Refining a two-helix minibinder against a fucosyltransferase domain

A glutamate lies in the middle of this binding site, an acidic side chain flanked by threonines and aromatic residues. It belongs to the target, a fucosyltransferase C-terminal domain-containing protein from a Verrucomicrobiota bacterium. Nothing here comes from a binding experiment; every structure and outcome is computed.

Target sequence: MRASNFDWDRVLDEKRGFCSYLHKYADRSVANRTRFFHELNRRKKVDSGGRAMNNMGFEIPGTAGRAKMEFLAKYRFHIAFENRLAPGWTTEKFTDPFEVYSIPIYWGDSRALQWFNPKAFVNVSDFRNFSDCCDYILHLENSREDYAGNRAAGRSGSPPPMVLALHKMASGKARSYPWGMTLKGM

Starting binder, 66 residues: MLEEYKRRLAKKKKEIAAYVADLEAEIASSSPGDPEAQARIEFKKQRIENSLAILGFLTAVVKALE

In silico complex, binder last:
């Protein structure tokens, strides 16, 4: 059988939480991230598992590795703001949620995003303000079809949009991605 | 930038190797008739596929920056 036996409905049903947040610090250098947390949390509780804004009664041990990934896996969304902007730069903050089928709510340099299917994440910079972004996130949260079909997963037997966007070039020659970009054109 | 992407690439390779070992251990200890074990196996297989896609991204960025 060539198609995956992966049960997308089970993965989505096992995501019992809305949105995760995992950070140690809330100083002024990341004030936008803290503001965004509060904006979204007012609408629907965001589980903060780090020291910053902790509301779970315990801390996830560490902000990387297995403990982080097990935490993220329980949520449909993850707040994934970079600490600062740098041209063409992303970190594991952006890519870690994709590994466990969570939608990153991303703030970072826009040039780095051209490597990824725009349907696979929420780009905070696309919105006039945080309030509009939070409203859109709640729309996705309240519509399983829109969440599953456009952001995290395709239809049964189809790979997630993020997987389609990240296919390796097997031959090393320039190839078109599904969205028309080539690796050599970067 | 290039050196940081190289570090991420090397780290992802190690993570994938660990995920493969974890999957093999789960398969070896599991009964085919245990639906919870089979669900964990399928999730672990798909996580490896997702991680390989991210490895592909990191490989492509390193190649473009060299």

That glutamate is the target's Glu99, and at the start it faces the binder's Lys12, Glu15, Tyr19, Ser51 and Ile54. The binder's first helix also runs along the target's Gly88 to Glu92, while its second stretches from the target's Arg10 past Tyr101 to Trp115. Each candidate is compared with the parent sequence, the best design so far. Changes are always made in the binder.

The first candidate has aspartate in place of Glu36 and leucine in place of Glu42, and it ranks about level with the parent sequence. The shorter Asp36 loses a salt bridge to the target's Arg10, position 42 only grazes the target with either side chain, and the pose shifts. Neither change is kept.

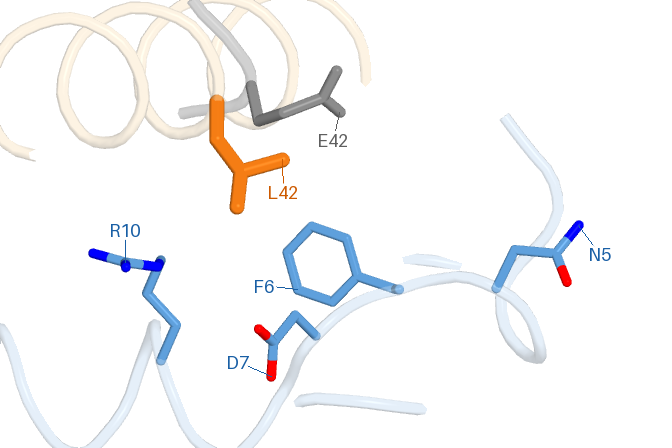
Leucine in place of Glu42 near the target's Asn5, Phe6 and Arg10, with the old side chain gray, the new one orange and target residues blue. Throughout, dashed lines are the polar contacts of just the one model drawn; a bond that most other predictions lack is treated as absent in the text.

Glutamine in place of Arg8, leucine in place of Ala53 and histidine in place of Ile54 are together expected to hurt greatly. In the parent sequence, Arg8 hydrogen-bonds to the backbone of the target's Thr90 and lies against Thr91 and Glu92, Ile54 rests on the target's Thr95 and Glu99, and Ala53 has no lasting contact. The candidate cannot be placed reliably, so the cause stays open.

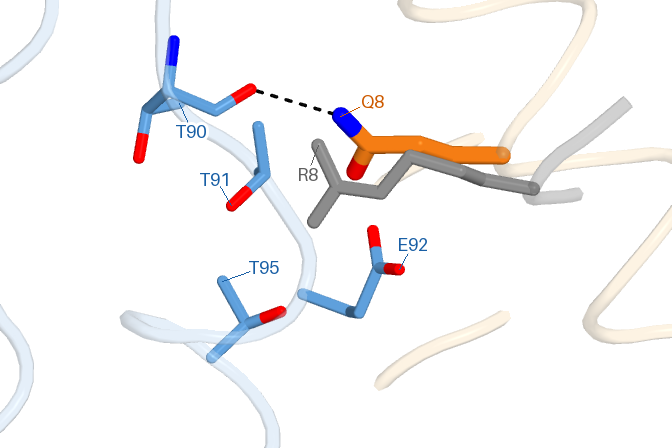
Glutamine in place of Arg8, with the target's Thr90, Thr91, Glu92 and Thr95.

With glycine in place of Met1, serine in place of Lys12 and serine in place of Asn50, the binder ranks far worse. No dependable pose emerges. The old side chains supply packing on the target's Trp89, a salt bridge to its Glu99, and hydrogen bonds to its Tyr101 and Phe98 backbone, respectively. Such small replacements probably cannot reach as far.

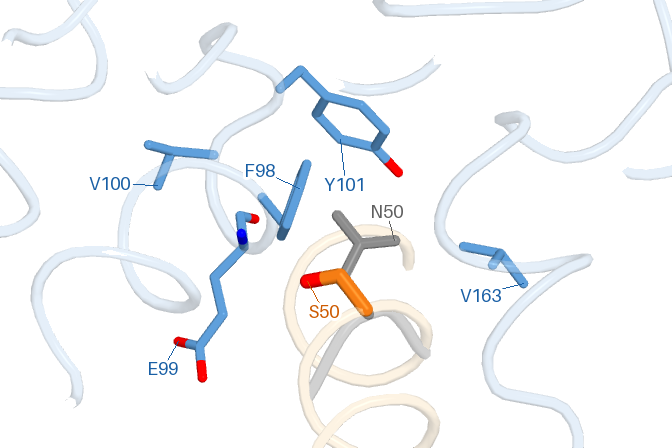
Serine in place of Asn50, overlaid on the parent sequence's pose, with the target's Phe98, Glu99 and Tyr101.

Glutamate in place of Gln46, isoleucine in place of Phe57 and isoleucine in place of Val61 are computed to be strongly favorable. Glu46 trades a hydrogen bond to the target's Tyr101 for a salt bridge to Arg10, despite the like charge of the target's Glu14 nearby. Ile57 keeps the contacts with the target's Trp115 and Phe116 and adds Met169 and Ala170, suggesting that a compact branched side chain suits this hydrophobic patch. Ile61 stays on the target's Trp115. As the pose shifts, the first helix leaves the target's Trp89 and the binder's Phe43 meets the target's Ala73. The changes share the credit, and all enter the parent sequence.

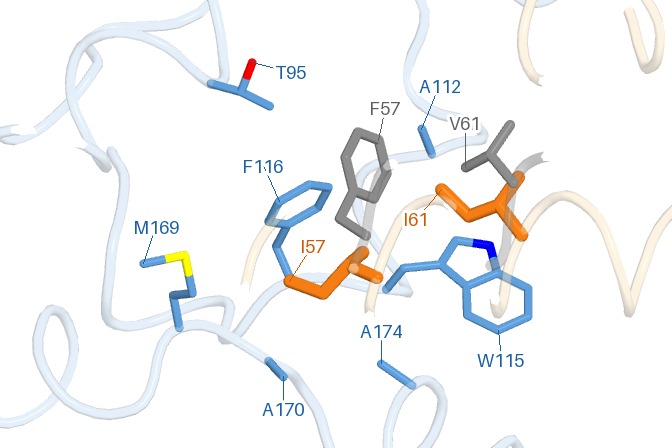
Isoleucine in place of Phe57 and of Val61, with the target's Trp115, Phe116, Met169 and Ala170.

A candidate with glutamine in place of Phe43 and aspartate in place of Ile54 ranks far worse. Phe43 had covered the target's Ala73 and Val100, and Ile54 its Thr95, Glu99 and Met169. The new pose is too uncertain to read, but both changes make a greasy contact polar, and Asp54 would bring negative charge toward the target's Glu99.

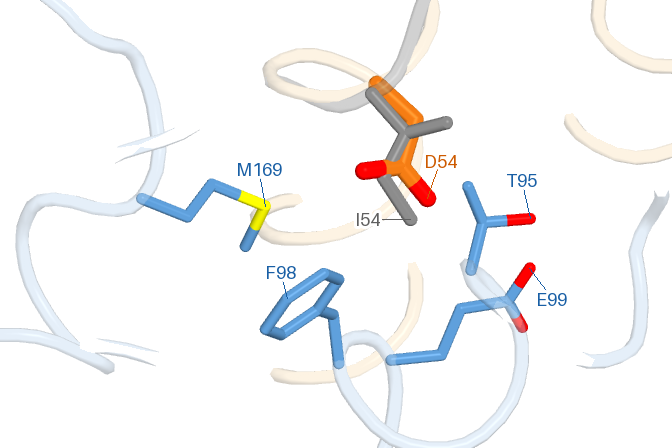
Aspartate in place of Ile54, overlaid on the parent sequence's pose, with the target's Thr95, Phe98, Glu99 and Met169.

Alanine in place of Arg47 is expected to hurt badly. Arginine lies along the target's Met69 and forms a salt bridge with Glu99, which alanine scarcely reaches. The binder's Tyr19 and Asn50 also lose hydrogen bonds in this region, and new contacts along the first helix do not compensate. As the only change here, it points to a need for Arg47's reach, its charge or both.

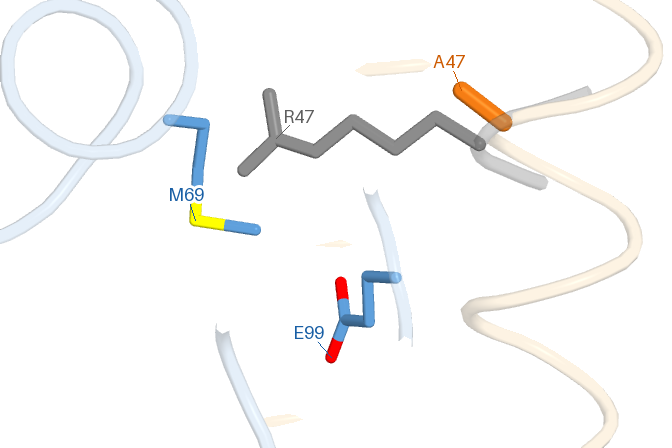
Alanine in place of Arg47, with the target's Met69 and Glu99.

Phenylalanine in place of Arg8 ranks better. The hydrogen bond to the backbone of the target's Thr90 goes, but the ring settles across Thr91, Glu92 and Thr95, and the binder's Lys11 gains a salt bridge to the target's Glu92. Threonine methyl groups and a glutamate's carbon chain can offer a nonpolar surface, which may explain why a ring suits this polar-looking spot. Phe8 is carried forward.

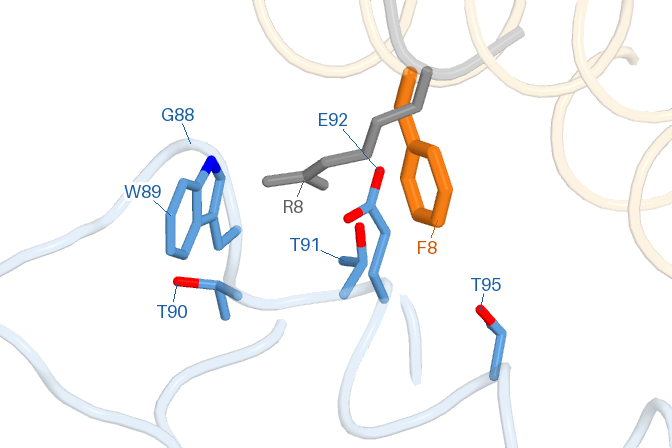
Phenylalanine in place of Arg8, with the target's Thr90, Thr91, Glu92 and Thr95.

Phenylalanine in place of Ile54, paired with glutamine in place of Ala60, is computed to be very unfavorable. Phe54 still touches the target's Thr95 but loses Met169, and Gln60 gives up alanine's contact with the target's Trp115. The pose moves, and the binder's Arg47 no longer lies against the target's Glu99. Either larger side chain may be hard to accommodate.

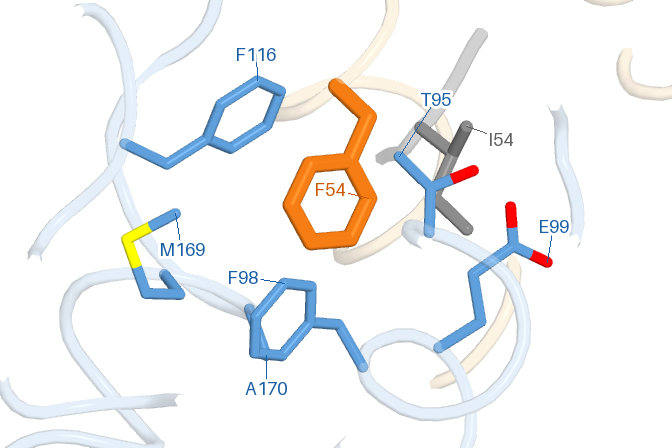
Phenylalanine in place of Ile54, with the target's Thr95, Glu99 and Met169.

Next come glutamine in place of Tyr5, tyrosine in place of Lys11 and arginine in place of Glu46, which rank far worse. In a shifted pose, Gln5 swaps packing on the target's Ala112 for a hydrogen bond to the Gly88 backbone. Tyr11 loses the salt bridge to the target's Glu92, and Arg46 pairs with the target's Glu14 instead of Arg10. A new salt bridge evidently does not guarantee a better design.

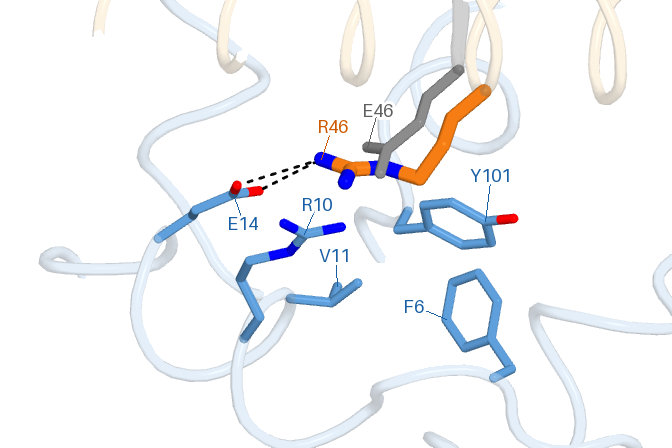
Arginine in place of Glu46, with the target's Phe6, Arg10, Glu14 and Tyr101.

Arginine in place of Phe8, lysine in place of Glu46 and valine in place of Ile61 are expected to hurt considerably. Arg8 regains its backbone hydrogen bond and pairs with the target's Glu92, but leaves Thr95 uncovered. Lys46 cannot pair with the target's Arg10, and Val61 keeps the target's Trp115 while losing Ala112. The first helix drifts back onto the target's Trp89, recalling the starting design.

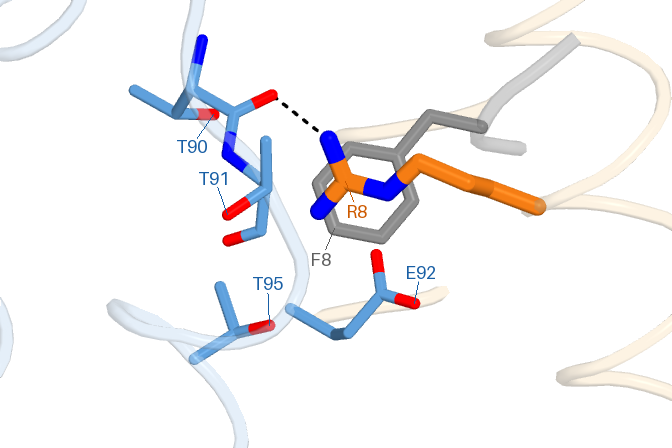
Arginine in place of Phe8, with the target's Thr90, Thr91, Glu92 and Thr95.

Putting isoleucine in place of Lys12, glutamine in place of Glu46 and lysine in place of Ile54 is computed to be highly unfavorable. There is no trustworthy pose to inspect. The changes remove the charges that paired with the target's Glu99 and Arg10, and add one where isoleucine met the target's Thr95 and Met169. Any of these could be responsible.

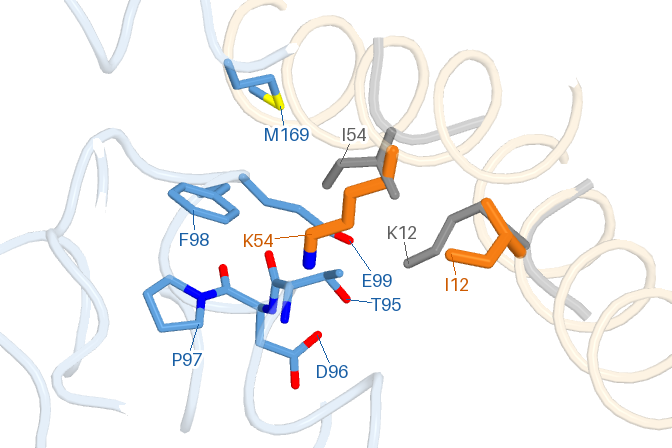
Lysine in place of Ile54 and isoleucine in place of Lys12, overlaid on the parent sequence's pose, with the target's Thr95, Glu99 and Met169.

The candidate with arginine in place of Met1, tryptophan in place of Phe8 and arginine in place of Ala60 ranks worse. Arg1 leaves the target's Arg111, perhaps repelled by it, and only brushes Pro87. Trp8 covers what phenylalanine did plus the target's Thr90, and Arg60 stays on the target's Trp115. However, the pose shifts, parting the binder's Lys11 from the target's Glu92 and its Ile54 from the target's Met169. The larger ring's own effect cannot be separated out.

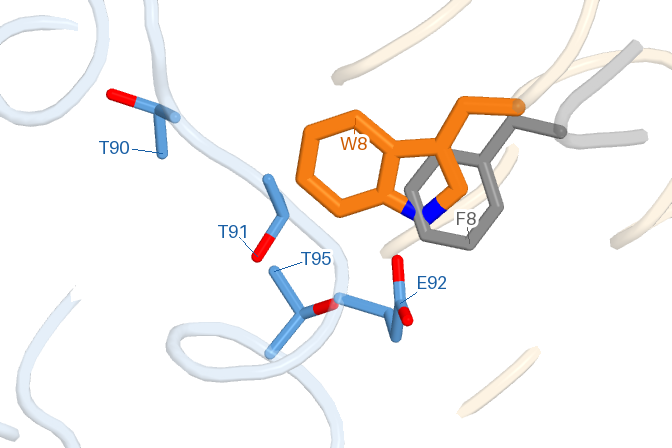
Tryptophan in place of Phe8, with the target's Thr90, Thr91, Glu92 and Thr95.

Alanine in place of Phe8 is expected to hurt severely. A methyl group holds none of the ring's contacts with the target's Thr91, Glu92 and Thr95, and the binder's Arg47 also loses its packing against the target's Glu99. This supports the idea that the ring contributes by filling the space, beyond simply removing arginine's charge.

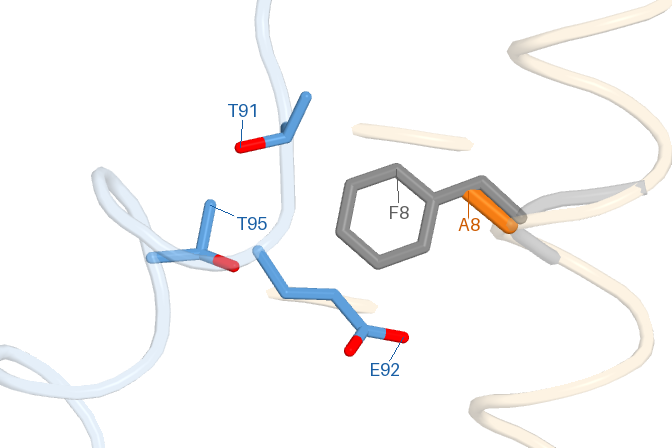
Alanine in place of Phe8, with the target's Thr91, Glu92 and Thr95.

Leucine in place of Lys12 ranks far worse. The salt bridge to the target's Glu99 disappears and the binder adopts a different pose, with Leu12 against the target's Trp115. The lysine's charge pairing probably helps fix the binder's orientation.

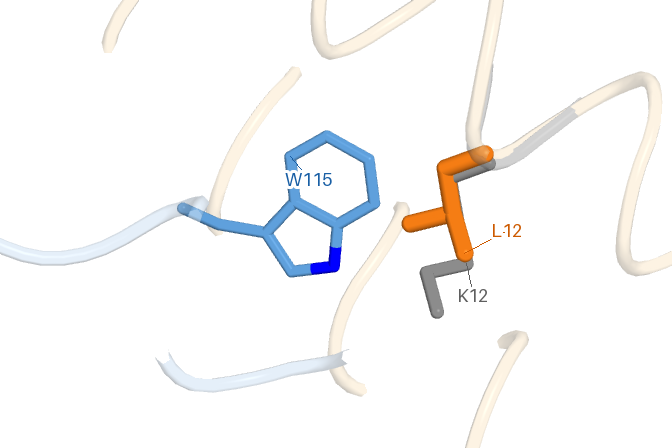
Leucine in place of Lys12 beside the target's Trp115, with the old binder overlaid on the new pose.

Tyrosine in place of Leu52 and leucine in place of Ile61 are computed to be favorable. Leu52 had no persistent partner, whereas Tyr52 reaches the target's Met186, and methionine generally packs well against aromatic rings. Leu61 keeps the contacts with the target's Ala112 and Trp115, and the binder's Ile54 gains the target's Phe98. Neither change is tested alone, and both join the parent sequence.

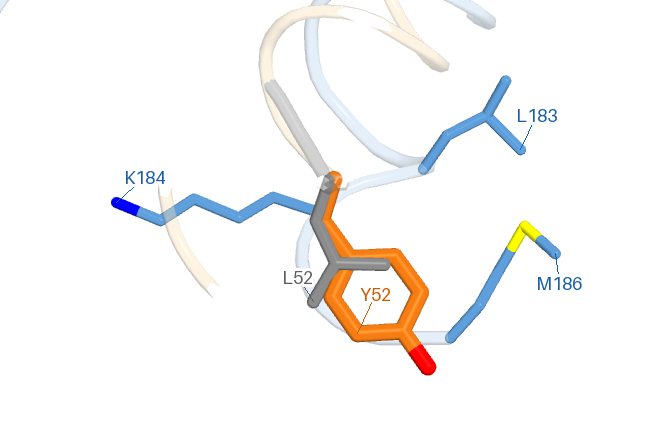
Tyrosine in place of Leu52, with the target's Leu183, Lys184 and Met186.

Tryptophan in place of Glu46, tyrosine in place of Ala60 and arginine in place of Lys63 together rank worse. Trp46 spreads over the target's Phe6, Arg10 and Tyr101 but forfeits the salt bridge. Tyr60 leaves the target's Trp115 and hydrogen-bonds to the Lys173 backbone, while Arg63 exchanges packing on the target's Trp179 for a hydrogen bond to Tyr177. The binder's Ile57 and Ala64 lose contact with the target's Ala174 and Tyr177, respectively, so the added bulk may disturb a close fit.

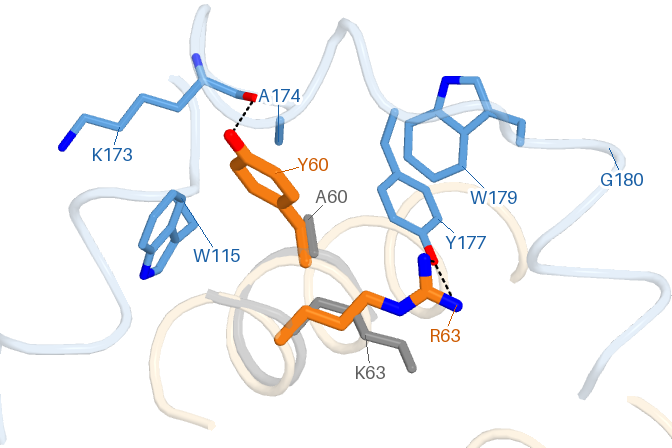
Tyrosine in place of Ala60 and arginine in place of Lys63, with the target's Trp115, Lys173, Tyr177 and Trp179.

Lysine in place of Phe8 is expected to hurt greatly. The ring had spanned the target's Thr90, Thr91, Glu92 and Thr95, but lysine only skims Thr90 and Thr91. The salt bridge from the binder's Lys11 to the target's Glu92 is lost too. Even beside a glutamate, a flexible positive side chain seems a poor substitute for a broad ring.

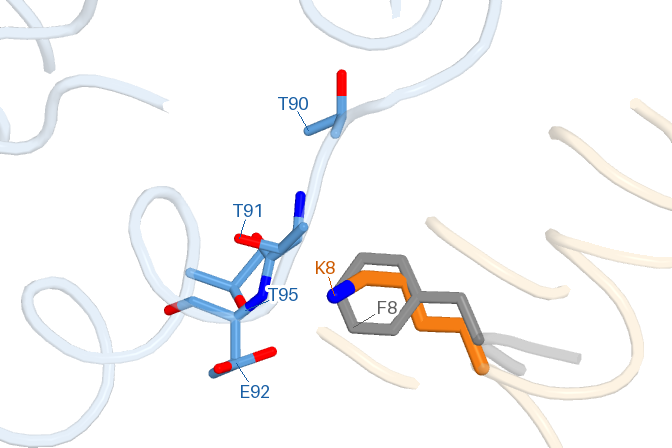
Lysine in place of Phe8, with the target's Thr90, Thr91, Glu92 and Thr95.

The best design overall carries Phe8, Glu46, Tyr52, Ile57 and Leu61. It ranks far better than the start, and its interface is predicted with confidence.

Final sequence: MLEEYKRFLAKKKKEIAAYVADLEAEIASSSPGDPEAQARIEFKKERIENSYAILGILTALVKALE

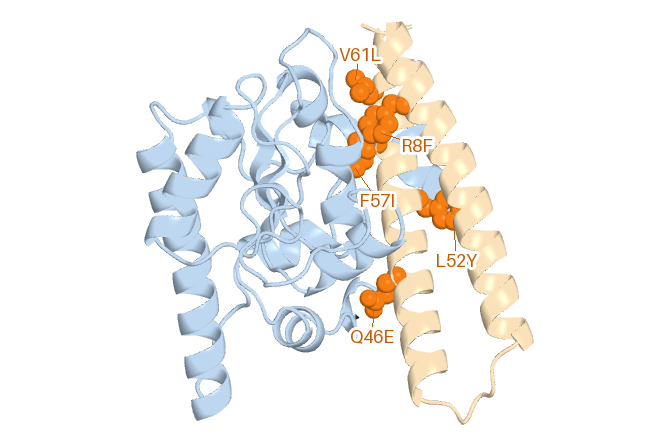
The final complex, with the target pale blue, the binder pale orange and side chains that differ from the start as orange spheres.

The predictions favor a binder that meets the target's Glu99 with Lys12 and Arg47 and covers the target's Thr90 to Thr95 stretch with phenylalanine at position 8. These preferences rest on single changes. Evidence from combined changes is less certain, but it favors glutamate at 46 opposite the target's Arg10, isoleucine at 54 on the target's Thr95 and Phe98, aliphatic side chains at 57 and 61 around the target's Trp115, and tyrosine at 52 toward the target's Met186. It also suggests keeping the binder's Lys11, Phe43, Asn50 and small Ala60.

The predictions disfavor removing either positive partner of the target's Glu99 or putting a small or positively charged side chain at position 8. With less certainty, they also argue against positive charge at 46, polar or aromatic residues at 54, and bulk at 60.